Reading a nanobody interface with a HicB antitoxin

The starting design is a nanobody of 126 residues that sits against a type II toxin-antitoxin system HicB family antitoxin from Aeromonadales. Every structure and outcome here comes from computer prediction, and none from a laboratory measurement.

Target sequence: MSFSYRIGKPFWKWFAKRGVTLRLRVGVGYDAEAKCYYVAWSDLPGINTDADTLEELKKNIQECVELLLEDYISDTSNVHASMRVPVLN

Starting design: EVQLVESGGGLVQPGGSLRLSCAASGRTASSYPLAWFRQAPGQEREFVAGITAKIQRTLYADSVRGRFTNSRDNSKNTLYLQMNSLRAEDTAVYYCAASRLFITGYGNTARYFDYWGQGTLVTVSS

Numbering runs sequentially along each chain rather than following an antibody scheme. In the binder's CDR2 loop, K54 and I55 meet a target patch that includes C36, Y38 and the acidic D31, D50 and D52. In CDR3, F102 and T104 pair with the target's backbone at N48 and G46, while L101, I103 and Y112 rest against a target helix whose acidic side chains form salt bridges with the binder's R100 and R111. Each design below makes one swap in the binder and is compared with the parent, meaning the best design so far.

1. What does R to Y at position 111 do? It is expected to make little difference. This CDR3 arginine forms salt bridges with the target's E70 and D71, whereas tyrosine lies against E70 and hydrogen-bonds to it. Either the new contacts compensate or the bridges contribute little. The parent keeps arginine.

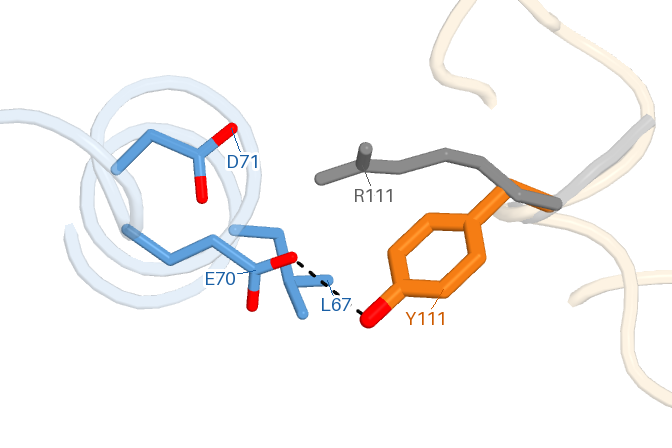
R to Y at position 111, with the old side chain gray, the new one orange, and target residues L67, E70 and D71 blue. Each close-up shows one of several predicted models, with close polar atoms joined by dashes; a bond that most other predictions lack is treated as absent in the text.

2. How does F to K at position 102 fare? The swap is expected to hurt badly and is dropped. Phenylalanine rests on the target's N48 while its backbone hydrogen-bonds to the same residue. With lysine, the binder cannot be placed reliably, so we can only infer that the ring helps seat this stretch of CDR3.

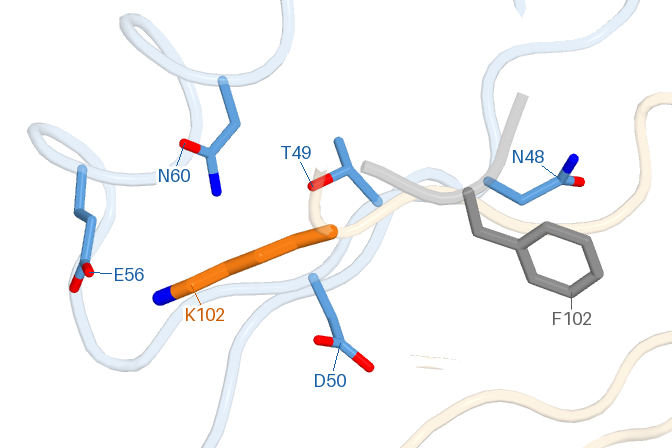
F to K at position 102, overlaid on the parent's pose, with target residues N48, T49, D50, E56 and N60.

3. In CDR2, what follows from K to N at position 54? This is expected to hurt, so lysine stays. Lysine lies along the target's C36, D50, A51 and D52, forming a salt bridge with D52. The shorter, neutral asparagine touches C36 and hydrogen-bonds to D50 but reaches neither A51 nor D52, which plausibly explains the cost. A backbone hydrogen bond from binder F102 to target N48 also disappears.

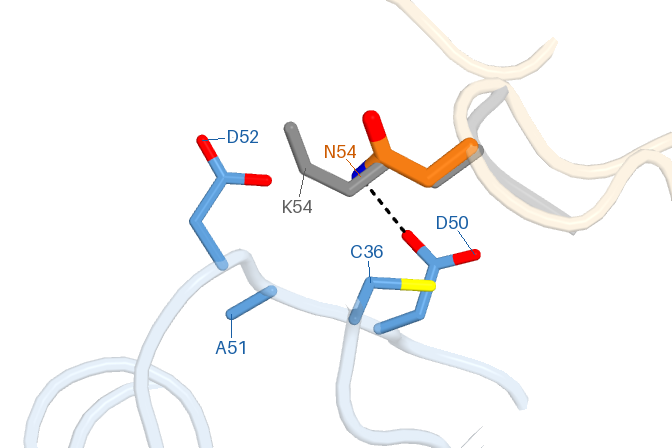
K to N at position 54, beside target residues C36, D50, A51 and D52.

4. What about Y to P at position 112? Predicted binding holds about steady, and the parent stands. Tyrosine touches L67 and L68 on the target helix, and proline retains only L67. The large aromatic ring seems dispensable at this point in CDR3.

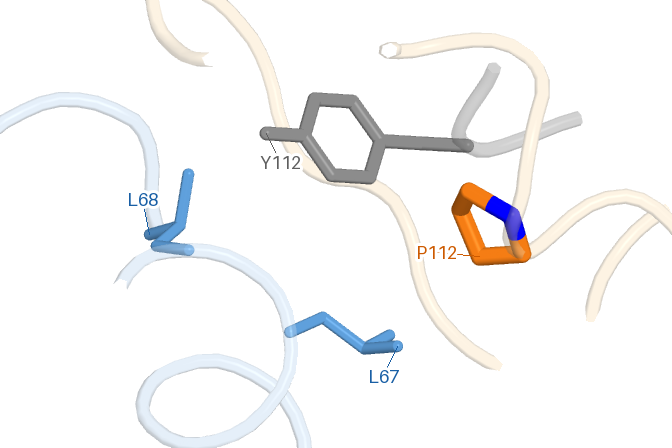
Y to P at position 112, with the target's L67 and L68.

5. Does T to S at position 104 matter? No real change is expected, and threonine remains. Both residues carry a hydroxyl, hydrogen-bond to the target's N48 and pair backbone to backbone with its G46. Threonine's extra methyl group apparently adds little.

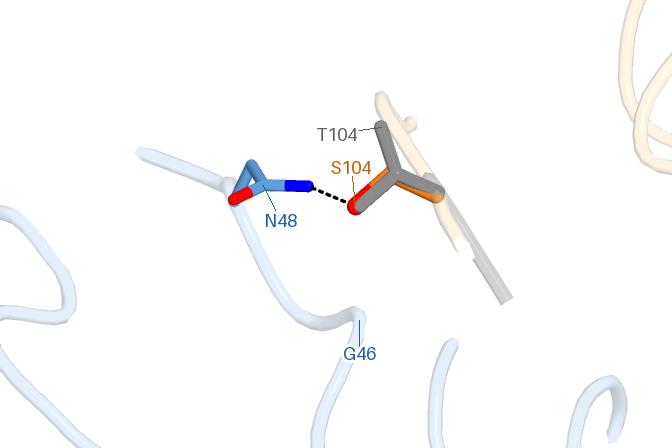
T to S at position 104, near target residues G46 and N48.

6. Where does K to S at position 54 lead? It is expected to hurt and is not kept. Of lysine's target partners, serine retains only C36, and the neighboring binder residue I55 loses its backbone hydrogen bond to target D50. Two short, neutral replacements now suggest that this acidic patch favors length, positive charge or both.

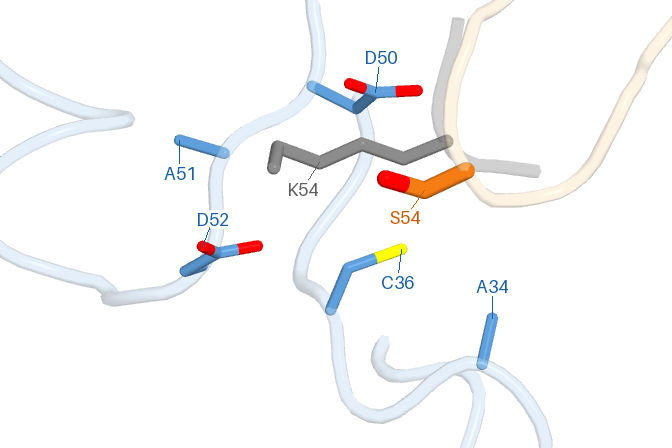
K to S at position 54, with target residues A34, C36, D50, A51 and D52.

7. What happens with R to Q at position 111? The design is predicted to be level with the parent, which stays. Neutral glutamine gives up the salt bridges to the target's E70 and D71 and finds no lasting contact in their place. Those bridges therefore seem to add little, as often happens when water competes for surface charges.

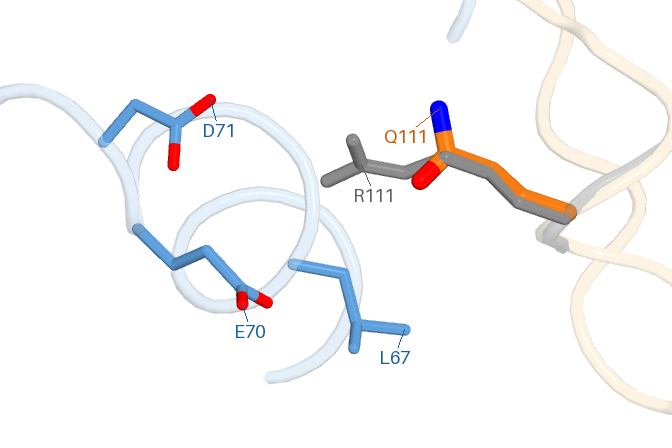
R to Q at position 111, alongside the target's L67, E70 and D71.

8. How does the binder respond to I to K at position 103? Lysine is expected to hurt, so isoleucine is retained. Isoleucine nestles against C64, L67 and L68, a nonpolar patch on the target helix. Placing a charge there is probably costly, although this design's pose is too uncertain to reveal what lysine touches.

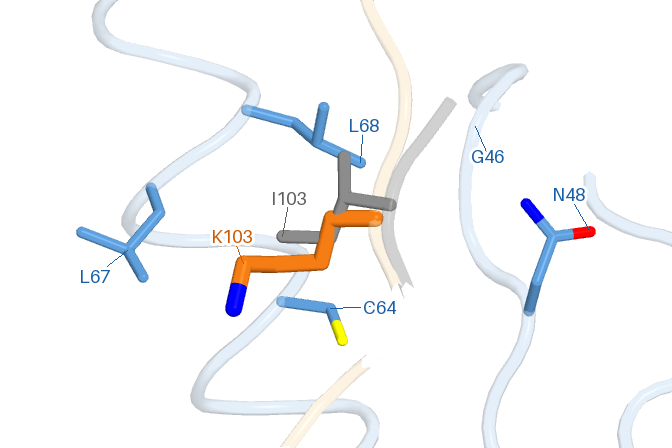
I to K at position 103, with target residues G46, N48, C64, L67 and L68.

9. What comes of F to W at position 102? Expect it to hurt; the parent keeps phenylalanine. Tryptophan preserves the packing and backbone pairing with the target's N48 but loses a second hydrogen bond from its backbone to that residue. The larger ring may shift the loop, though the contacts alone do not establish the cause.

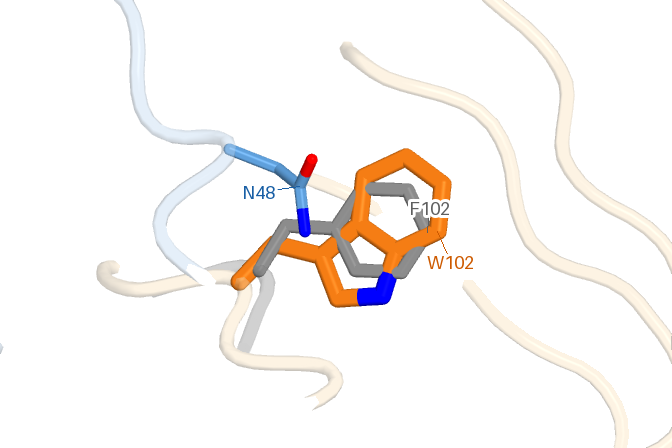
F to W at position 102, next to the target's N48.

10. Does L to A at position 101 change the picture? The expected effect is neutral, and the swap is left behind. Alanine still touches the target's E63 and C64 but lacks leucine's reach to N60. Elsewhere, binder T52 and Y112 gain hydrogen bonds to target D50 and D71, and binder Y106 meets target Y72. Binder F102 loses a backbone hydrogen bond to target N48, so gains and losses may balance.

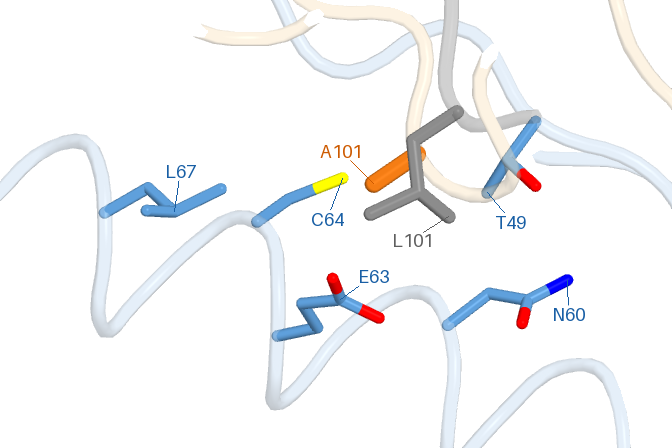
L to A at position 101, with target residues T49, N60, E63, C64 and L67.

11. What is the effect of I to L at position 103? It is expected neither to help nor to hurt. Leucine keeps isoleucine's contacts with the target's C64, L67 and L68 and adds I47. A nonpolar side chain of the same size appears to serve equally well, and the parent is unchanged.

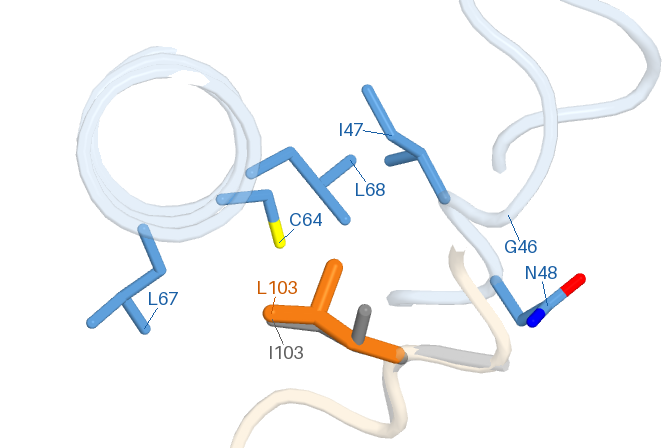
I to L at position 103, among target residues G46, I47, N48, C64, L67 and L68.

12. How does T to Q at position 104 turn out? Predicted binding is much the same, so threonine stays. Glutamine maintains the backbone pairing with target G46 but drops the hydrogen bond to N48, and binder R111 loses its salt bridge to target E70. The backbone pairing, common to all three residues seen here, may matter more than the side chain.

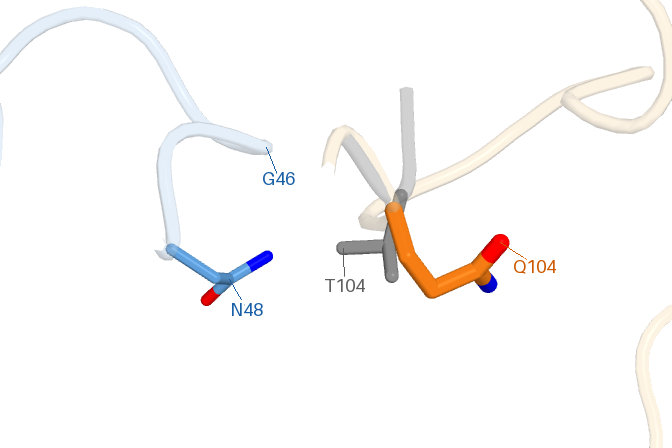
T to Q at position 104, with the target's G46 and N48.

13. Back in CDR2, what does I to R at position 55 do? It is expected to help, and this design becomes the parent. Arginine preserves isoleucine's contacts with the target's D31 and Y38 and its backbone hydrogen bond to D50, then adds contact with C36 and a salt bridge to D31. Binder R57 loses its hydrogen bond to the backbone of target V39. Binder T52, Y106 and Y112 gain the same contacts as in design 10, where they bring no net benefit, so arginine's own fit to the acidic patch is the likelier explanation.

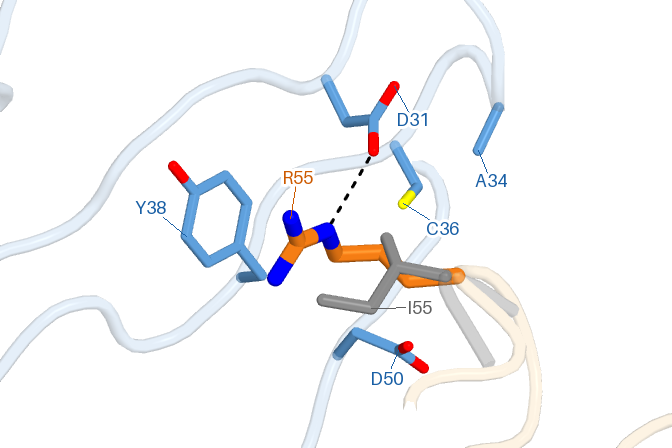
I to R at position 55, with target residues D31, A34, C36, Y38 and D50.

14. And P to A at position 33, in CDR1? Little change is expected. Neither residue makes a lasting contact with the target, and proline's rigidity does not appear essential here. The parent carries on with proline.

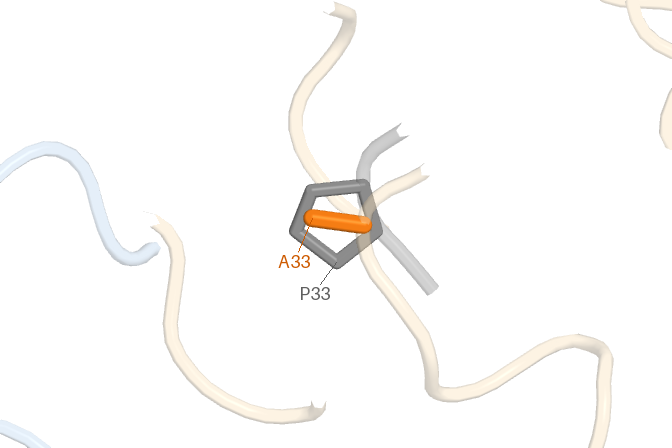
P to A at position 33, with no target residue near enough to draw.

15. What should we expect from R to F at position 55? This swap is expected to hurt severely, and arginine stays. Phenylalanine cannot reproduce the salt bridge to the target's D31, and no trustworthy pose emerges. Because uncharged isoleucine does support a pose, the rigid ring's shape may be a problem beyond the lost charge.

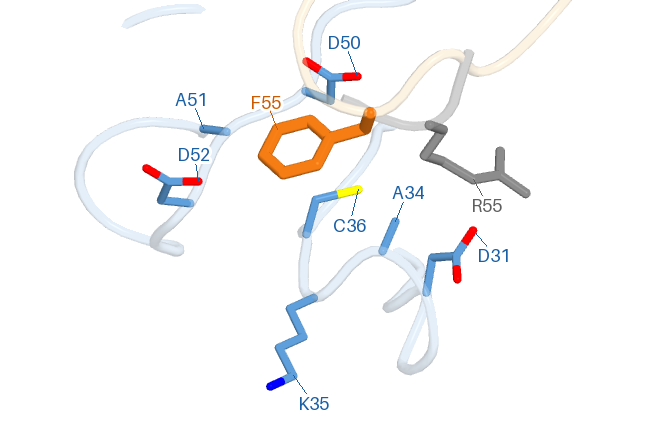
R to F at position 55, with target residues including D31, C36, D50 and D52.

16. How does I to Y at position 103 compare? It is expected to hurt greatly and is discarded. Tyrosine keeps the target's C64 and L68, loses L67, touches G46 and I47, and hydrogen-bonds to the backbone of P45. Meanwhile, binder K54, F102 and Y112 each lose a contact, with target A51, N48 and D71 respectively. Despite its new partners, the bulky ring probably disturbs how both loops sit.

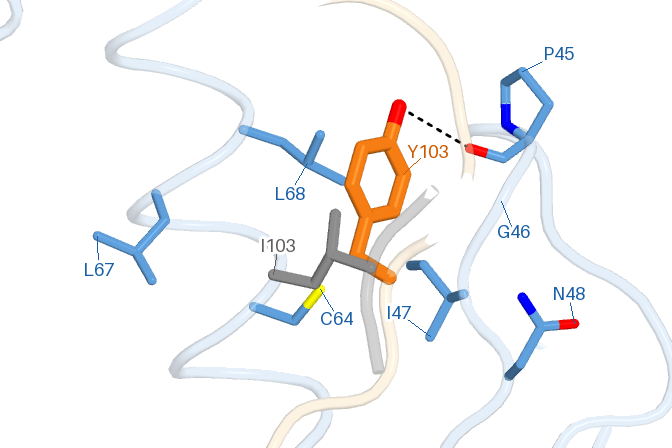
I to Y at position 103, with target residues including P45, G46, I47, C64, L67 and L68.

17. What does Y to P at position 106 bring? Proline is expected to help and is carried forward. Tyrosine lies against the target's L68 and Y72, while proline meets D71 and Y72. Binder F102 gains a backbone hydrogen bond to target T49, and binder Y112 stops packing against target D71. Proline restricts the backbone and may hold CDR3 in a shape that suits the site.

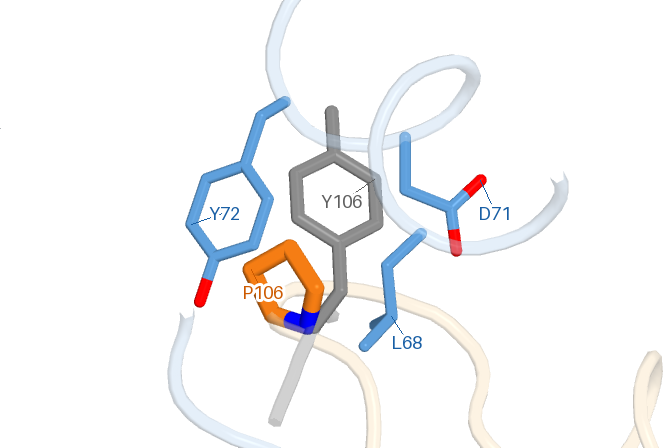
Y to P at position 106, beside target residues L68, D71 and Y72.

The best design overall combines I to R at position 55 with Y to P at position 106. Its interface is modelled with confidence, and it is predicted to bind far better than the starting design.

Final design: EVQLVESGGGLVQPGGSLRLSCAASGRTASSYPLAWFRQAPGQEREFVAGITAKRQRTLYADSVRGRFTNSRDNSKNTLYLQMNSLRAEDTAVYYCAASRLFITGPGNTARYFDYWGQGTLVTVSS

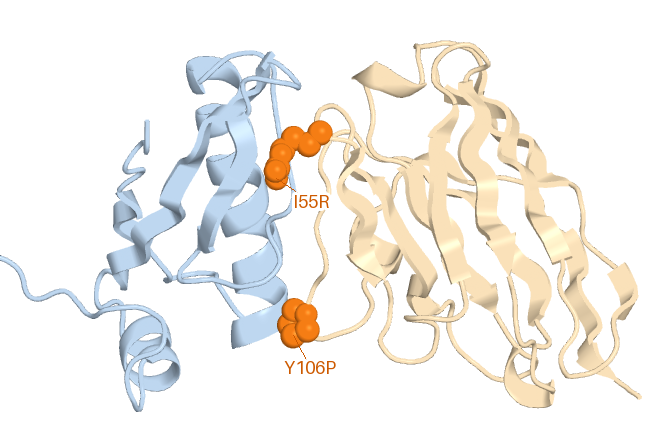
The whole final complex, with the target pale blue, the binder pale orange and the side chains that differ from the start as orange spheres.

For this target, the predictions favor long, positive side chains at binder positions 54 and 55, facing the target's D52 and D31. In CDR3 they favor phenylalanine at 102, isoleucine or leucine at 103 against the nonpolar helix patch, and proline at 106, with backbone pairing to the target's G46 and N48 preserved. Binder positions 33, 101, 104, 111 and 112 tolerate the swaps tried, even when visible contacts vanish. The choices the predictions disfavor are short, neutral residues at 54, phenylalanine at 55, lysine or tryptophan at 102, and a positive charge or bulky ring at 103.